Researcher: The target is 4-carboxymethyl-4-methylbutenolide mutase from Pseudomonas reinekei: MIRILYLLVKPESMSHEQFRKECVVHFQMSAGMPGLHKYEVRLVAGNPTDTHVPYLDVGRIDAIGECWFASEEQYQVYMESDIRKAWFEHGKYFIGQLKPFVTEELV

The starting antibody Fv, numbered sequentially along each chain, is: VH: QVQLVQSGAEVKKPGSSVKVSCKASGGTYSIYFVHWVRQAPGQGLEWMGEILPNFGTTDYNQRFKGRVTITADESTSTAYMELSSLRSEDTAVYYCARKVFSPLRHRKVIWGQGTLVTVSS VL: DIVMTQTPLSLSVTPGQPASISCRSSQSLLFIFDDNELHWYLQKPGQSPQLLIYEASNRYSGVPDRFSGSGSGTDFTLKISRVEAEDVGVYYCMQDLQHPYTFGQGTKLEIK

Folding the sequences together gives this model.
Amino acid sequence: MIRILYLLVKPESMSHEQFRKECVVHFQMSAGMPGLHKYEVRLVAGNPTDTHVPYLDVGRIDAIGECWFASEEQYQVYMESDIRKAWFEHGKYFIGQLKPFVTEELV
Amino acid sequence: QVQLVQSGAEVKKPGSSVKVSCKASGGTYSIYFVHWVRQAPGQGLEWMGEILPNFGTTDYNQRFKGRVTITADESTSTAYMELSSLRSEDTAVYYCARKVFSPLRHRKVIWGQGTLVTVSS
Amino acid sequence: DIVMTQTPLSLSVTPGQPASISCRSSQSLLFIFDDNELHWYLQKPGQSPQLLIYEASNRYSGVPDRFSGSGSGTDFTLKISRVEAEDVGVYYCMQDLQHPYTFGQGTKLEIK
């Protein structure tokens, strides 16, 4: 299973309320996405209680997304699909900054 | 082949509203965006806003916020742009454009013929 | 807003000669997978705009191969290797990286 994690920062011009609504739309658009096994998105609700954080250079993150792909072949089907291109077009609207990570399951 | 047909030219008085329609000749099951772009006489192109009809989400150029409303009726394959509180500066040709993503793996951008709106007292 | 600046604002070209139009954005137009969200349109007299080049360098369907696009980030160029009479009109660059989408001022191409 290939898993890609996404950190999302909303556009400065977009309210948190509108960003939340667009995250829901983005999730709804993922239904039946070719090659995609699963999609999740979670809003960042805040930090844990006021504790020292060793990652002081990490700026505001507004949401965390994750995509699952059953195989490299399914990832290629997804990457080549026109539906995925339309999905990314919606992403350009409501995502101000995006950072993807390919992850490896350790445990 | 999809075509976009817009409503006819209009002459309006300052302070009134105009609603321009944009009808697609073909249906689609794929995700698409409808954009509105205007062009004042002898001037360049200005993006006004967009709608994602399947999900009802819209966004507007802040220059028009409060005066522009974009809607869609999926049952008739028609998008609408309404501009209120018209001023003489709103005299322009108004275009709809449809960005479509298809299984043929290339972008399609289809423009309506344009609708002239004249605002004069 | 991303400001798009075209130069020159007008061109007068002898048929068969090359033409070149520059477009500069106020910020990088690179998106996911290094795609440039920069497109070129032609508006012929009395017509709606038509797409020529998408994502900086890809010719749209039916566009002759004498049209080419290049550039990345903030600096982009549209070239016509041999101008023909049918190429007359106004050329616009446009970005769709972020709202509001913005166009360059346009470059009017005329035949000398």
């Amino acid at each position: 299973m290939i898993r890609i994690l996404y950190l999302l920062v909303k556009p400065e011009s977009m309210s948190h309320e509108q960003f939340r609504k667009e995250c829901v739309v983005h999730f709804q658009m993922s239904a039946g996405m070719p090659g995609l096994h699963k999609y999740e998105v979670r809003l960042v609700a805040g930090n844990p209680t006021d504790t020292h954080v060793p990652y002081l250079d990490v700026g505001r993150i507004d949401a965390i997304g994750e995509c699952w792909f059953a195989s490299e072949e399914q990832y290629q089907v997804y990457m080549e699909s026109d539906i995925r291109k339309a999905w990314f077009e919606h992403g350009k609207y409501f995502i101000g900054q995006l950072k993807p990570f390919v992850t490896e399951e350790l445990v | 082949q999809v075509q976009l047909v817009q409503s006819g030219a209009e002459v309006k008085k300052p302070g009134s509203s105009v609603k321009v329609s944009c009808k697609a000749s073909g249906g689609t099951y794929s995700i698409y965006f409808v954009h509105w772009v205007r062009q004042a006489p002898g001037q360049g192109l200005e993006w006004m806003g967009e709608i994602l009809p399947n999900f009802g989400t819209t966004d507007y150029n802040q220059r028009f916020k409060g005066r522009v409303t974009i809607t869609a009726d999926e049952s008739t394959s028609t998008a609408y742009m309404e501009l209120s509180s018209l001023r003489s500066e709103d005299t322009a040709v108004y275009y709809c454009a449809r960005k479509v993503f298809s299984p043929l793996r290339h972008r399609k951008v289809i423009w309506g013929q344009g609708t002239l709106v004249t605002v004069s007292s | 807003d991303i400001v798009m600046t075209q130069t020159p604002l007008s061109l007068s070209v002898t048929p068969g000669q090359p033409a070149s139009i520059s477009c500069r954005s106020s910020q990088s137009l690179l998106f996911i997978f290094d795609d440039n969200e920069l497109h070129w349109y032609l508006q012929k007299p009395g017509q709606s705009p038509q797409l020529l080049i998408y994502e900086a360098s890809n010719r749209y369907s039916g566009v002759p191969d004498r049209f080419s696009g290049s550039g990345s980030g903030t600096d982009f160029t549209l070239k016509i290797s041999r101008v023909e009479a049918e190429d007359v009109g106004v050329y616009y660059c446009m970005q769709d990286l972020q709202h509001p989408y913005t166009f360059g001022q346009g470059t009017k191409l005329e035949i000398k």

Modeller: All structures and outcomes here are computed predictions, with nothing measured in a lab.

Researcher: The first design makes heavy F33Y and light D96Y. The starting antibody has no reliable pose, so the old residues' contacts are unknown. Does the pair weaken predicted binding?

Modeller: No, it looks just as poor as before. The antibody still finds no convincing position on the target, and the starting sequence remains our template.

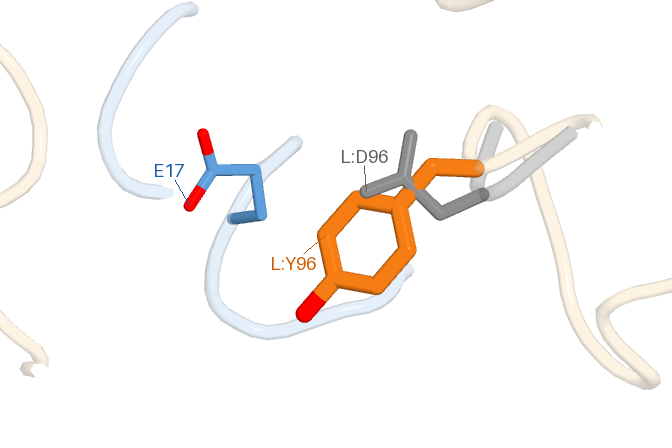
Light D96Y near target E17, with the old binder laid onto the new pose, the old side chain gray, the new one orange and target residues blue. Each close-up shows one of several predicted models, with close polar atoms joined by dashes; the text counts only contacts that most of the models share.

Researcher: How is predicted binding affected by light F33K, in CDR-L1, where the phenylalanine has no assignable contacts?

Modeller: It isn't, really. Trading the ring for a positive charge leaves the pose unresolved, and the template stays.

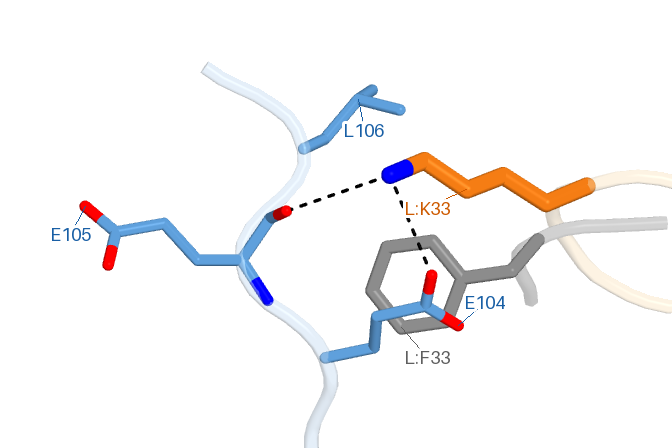
Light F33K near target E104, E105 and L106, with the old binder laid onto the new pose.

Researcher: Heavy R107, in CDR-H3, has no known partner either. Is the interaction likely to be reinforced by heavy R107F?

Modeller: Yes, likely reinforced, and this becomes the template. A credible pose emerges, though the phenylalanine makes no consistent target contact, so its contacts don't explain the gain. Replacing a flexible, charged side chain with a ring may influence the loop's shape.

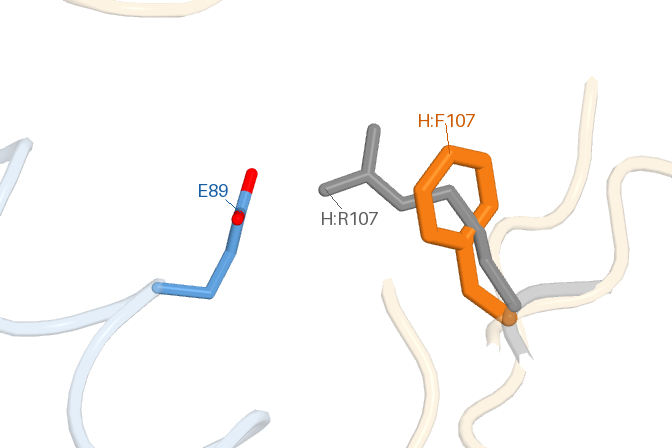
Heavy R107F with target E89.

Researcher: In this template, heavy F101 rests against target D82, K85, A86 and E89, light F31 against target K92, and light H99 against target Y93. Is predicted binding enhanced by the variant with heavy F101V, light F31V and light H99L?

Modeller: No, diminished, so we keep the template. The pose becomes uncertain again. Aliphatic side chains probably cover this helix less well than the three rings, but no single substitution can be blamed.

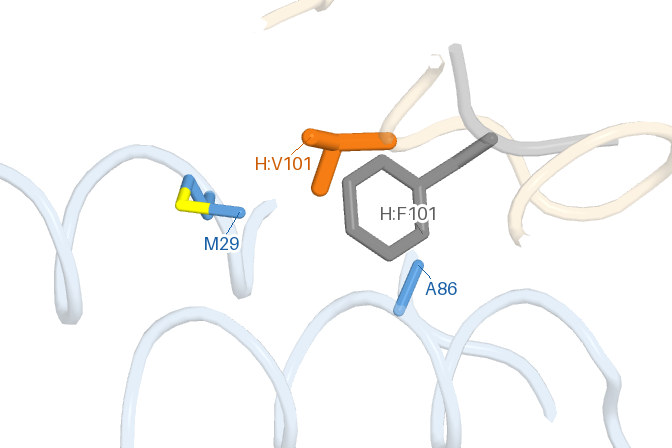
Heavy F101V near target M29 and A86, with the old binder laid onto the new pose.

Researcher: In CDR-L1, light I32 only grazes target L98, and light D34 has no stable partner. Do light I32F and D34G weaken binding?

Modeller: No, they are predicted to strengthen it greatly, and both join the template. Light F32 lies against target F88 and L98, light F31 also reaches target F88, and heavy F107 gains a backbone hydrogen bond to target D82, although light Y101 loses its hydrogen bond to target E89. The larger ring plausibly covers the hydrophobic patch better. The glycine makes no lasting contact but may help the loop bend, and the two contributions can't be separated.

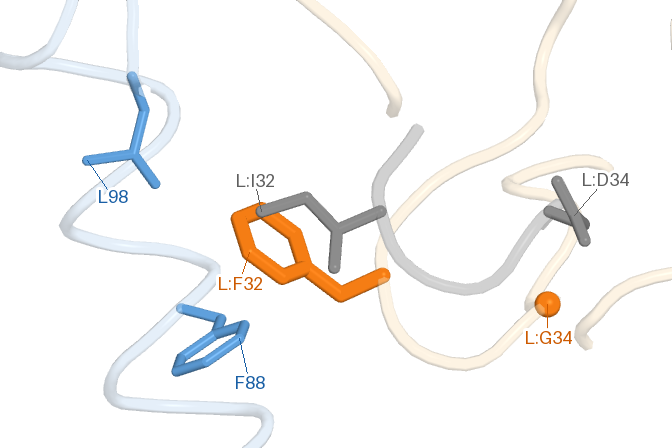
Light I32F and D34G with target F88 and L98.

Researcher: Light E55, in CDR-L2, forms a salt bridge with target K85. How is binding affected by light E55Y?

Modeller: Negatively, in the prediction, so the glutamate stays. The tyrosine finds no steady partner, and heavy T57 loses its packing against target E22 and Y93. A neutral ring presumably can't replace the charge pairing with the lysine.

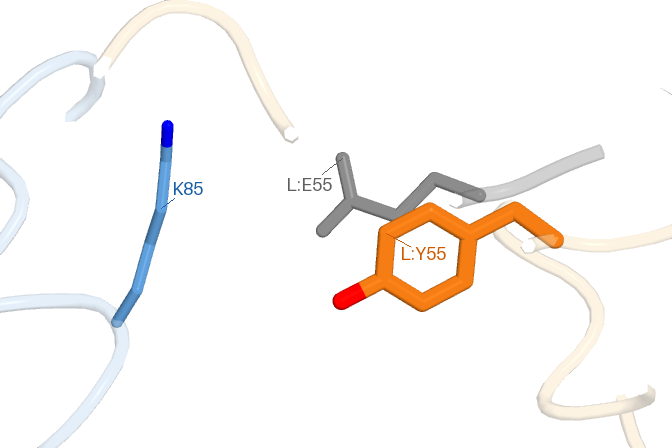
Light E55Y with target K85.

Researcher: Heavy H106 and F107 each make a backbone hydrogen bond to target D82. Is the interaction likely to be reinforced by heavy H106K with F107Y?

Modeller: No, likely undermined, and neither is kept. Both bonds disappear, though heavy R105 picks one up. Heavy K106 merely brushes target D82 and K85, and heavy Y107 hardly reaches target E89. The old side chains may help hold the CDR-H3 backbone in position.

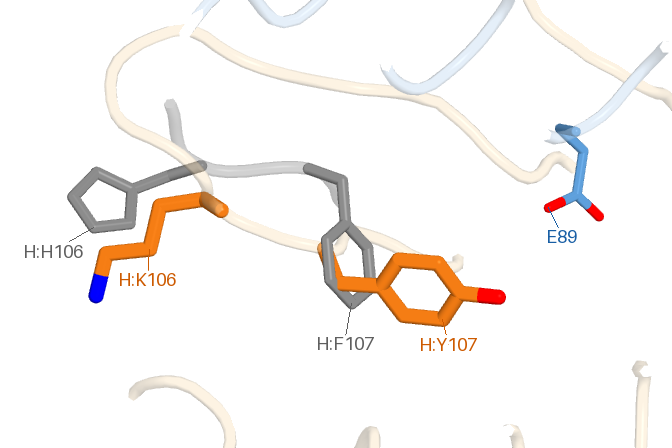
Heavy H106K and F107Y near target E89, with the old binder laid onto the new pose.

Researcher: Heavy K99, in CDR-H3, forms a salt bridge with target E89. Does heavy K99R weaken predicted binding?

Modeller: Yes, it does, severely, and the template stands. No trustworthy pose remains even though the charge is preserved. Arginine's broader, longer side chain may not fit where lysine does.

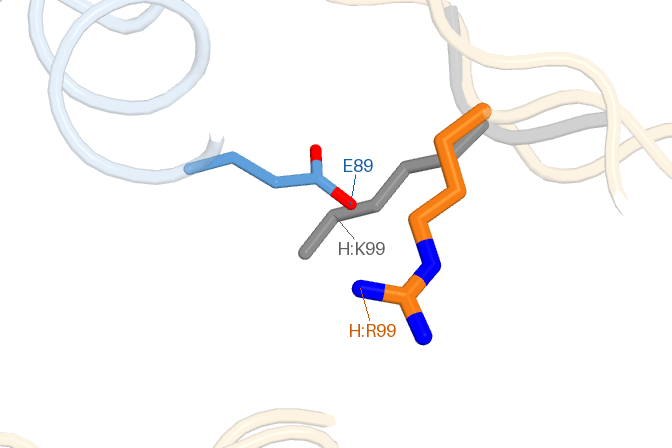
Heavy K99R with target E89.

Researcher: In the same loop, heavy F101 lies against target D82, K85 and A86, and heavy P103 against target I83. How is predicted binding affected by heavy F101W with P103I?

Modeller: Very negatively, so both are dropped. The antibody can no longer be placed with confidence. Tryptophan may be too bulky against the helix, losing proline may loosen the loop, or both.

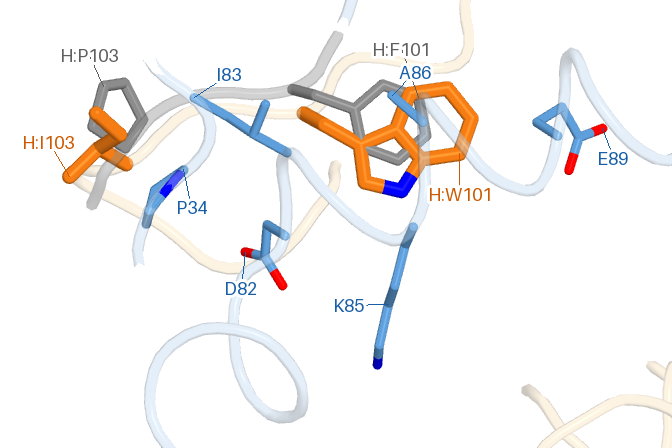
Heavy F101W and P103I with target P34, D82, I83, K85, A86 and E89.

Researcher: Heavy E50, in CDR-H2, sits near target E89, another negative charge. Is the interaction likely to be reinforced by heavy E50T?

Modeller: No, likely left about as it is, and the template is unchanged. The threonine packs against target Y93 and hydrogen bonds to it, while heavy H35 gains a hydrogen bond to target E89. However, heavy T58 loses its backbone bond to target Y93, and light E37 its packing on target K92. The gains and losses may cancel.

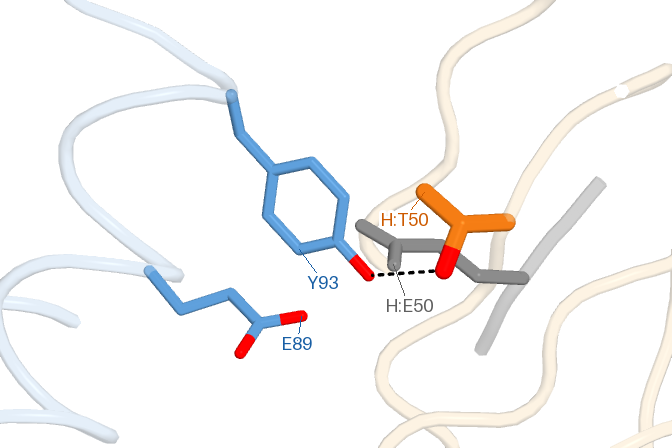
Heavy E50T with target E89 and Y93.

Researcher: In the template, heavy T58 has that backbone bond to target Y93, and heavy R105 just skims target D82. Is predicted binding enhanced by the heavy T58V and R105Y variant?

Modeller: No, essentially unaltered, so neither carries forward. The valine loses the bond and only grazes target Y93, while the tyrosine is as marginal as the arginine. Heavy I31 gains contact with target M29 as heavy T57 loses packing on target E22. Both substituted side chains seem peripheral.

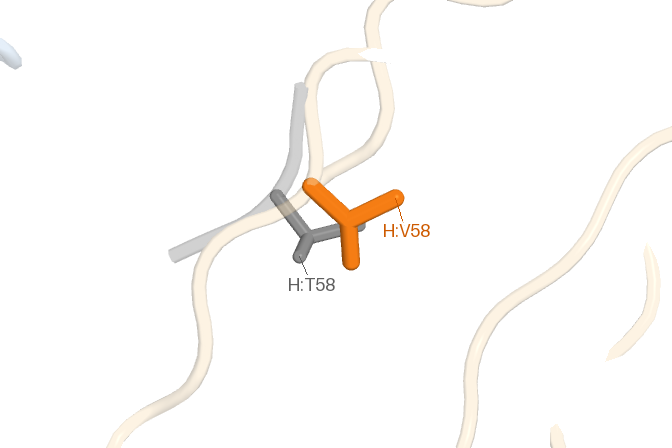
Heavy T58V, with no target residue close enough to be drawn.

Researcher: Heavy E50 faces the like charge of target E89, heavy K99 forms a salt bridge with that same glutamate, and heavy R105 skims target D82. Do heavy E50Y, K99N and R105S together weaken binding?

Modeller: No, they are predicted to strengthen it, and this becomes the template. Heavy Y50 lightly touches target E89, H90 and Y93, heavy N99 has no persistent contact, and heavy S105 only brushes target D82. Elsewhere, light Y101 regains its hydrogen bond to target E89, heavy T57 meets target H90, and light E55 packs against target K85, which heavy F101 no longer does. Removing two opposite charges together may give target E89 a more suitable neutral, polar setting despite the lost salt bridge, but no one substitution can take the credit.

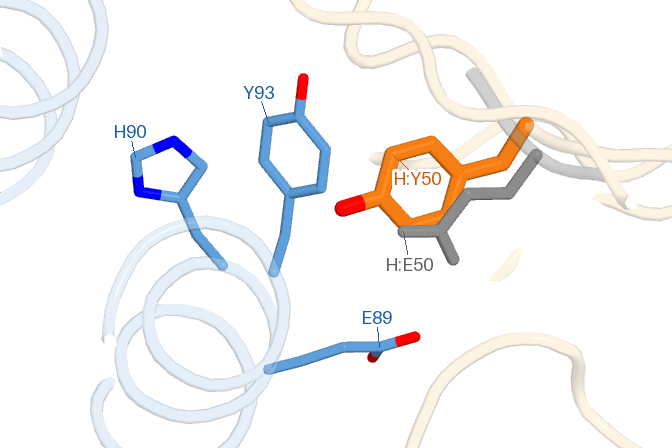
Heavy E50Y with target E89, H90 and Y93.

Researcher: In CDR-H2, heavy F55 covers target V25, Q28 and M29, while heavy T57 hydrogen bonds to target E22 and nestles against it, H90 and Y93. Heavy F101 now rests on target D82, I83 and A86. How is predicted binding affected by heavy F55Y, T57R and F101Y?

Modeller: Negatively, so the template holds. Heavy R57 forms a salt bridge with target E22 and touches V25, but leaves target H90 and Y93. Heavy Y55 loses target Q28, and heavy Y101 shifts to target K85 and A86. The long arginine or the added hydroxyls may disturb more packing than the salt bridge repays.

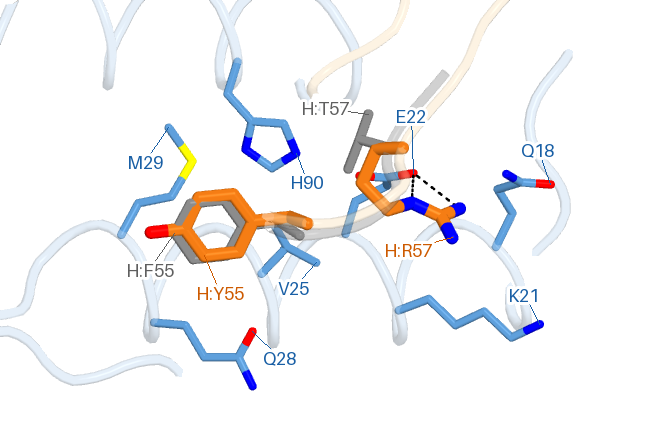
Heavy T57R and F55Y with target residues including E22, V25, Q28, M29 and H90.

Researcher: Is the interaction likely to be reinforced by heavy T57R alone, replacing the threonine lodged among target E22, H90 and Y93?

Modeller: No, likely undermined, and badly, so the threonine stays. There is no dependable pose, which suggests that this spot suits a short polar side chain. The contacts don't explain why arginine does less harm alongside the two tyrosines.

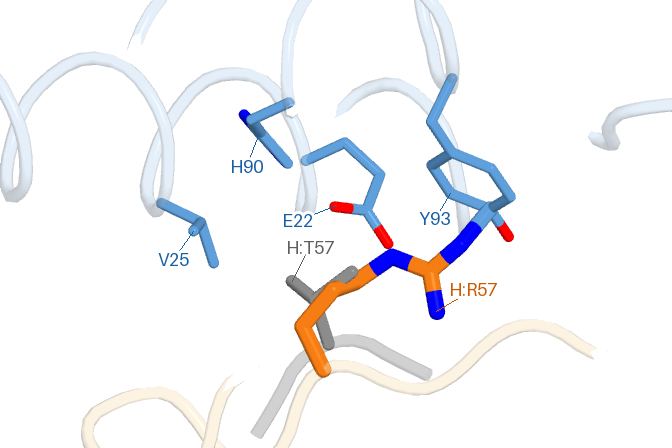
Heavy T57R with target E22, V25, H90 and Y93.

Researcher: Which design is best overall?

Modeller: The one carrying heavy E50Y, K99N, R105S and R107F with light I32F and D34G. Its predicted binding is far better than at the start, with moderate confidence in the interface: VH: QVQLVQSGAEVKKPGSSVKVSCKASGGTYSIYFVHWVRQAPGQGLEWMGYILPNFGTTDYNQRFKGRVTITADESTSTAYMELSSLRSEDTAVYYCARNVFSPLSHFKVIWGQGTLVTVSS VL: DIVMTQTPLSLSVTPGQPASISCRSSQSLLFFFGDNELHWYLQKPGQSPQLLIYEASNRYSGVPDRFSGSGSGTDFTLKISRVEAEDVGVYYCMQDLQHPYTFGQGTKLEIK

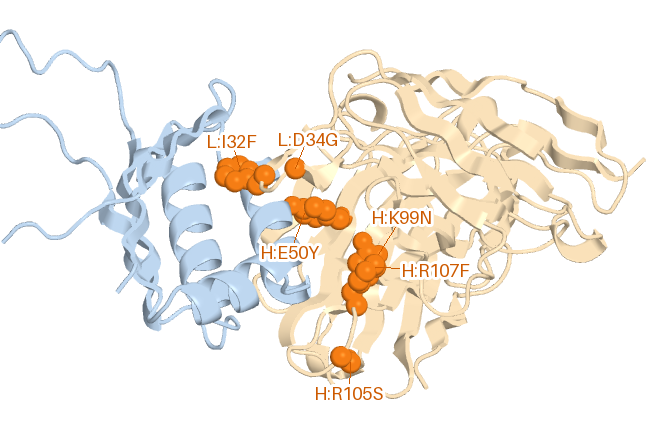
The whole final complex, with the target pale blue, the binder pale orange and side chains that differ from the start as orange spheres.

Researcher: What does this target want from a binder?

Modeller: The predictions favor rings spread over its largely helical surface: light F31, F32 and F33 around target F88, heavy F55 on target V25 and M29, and heavy F101 on target I83 and A86, with heavy P103 alongside. They favor acids facing its lysines, with light E55 at target K85 and light E37 and D96 at target K92. Hydrogen bonds complete the fit, from a compact heavy T57 to target E22, light Y101 to target E89, and the backbone of heavy F107 to target D82. Neutral residues at heavy 50, 99 and 105 are favored as a set.

They disfavor arginine at heavy 57 or 99 and tyrosine at light 55. Changing heavy F101, P103 or H106 also looks risky, though that evidence comes only from combined substitutions.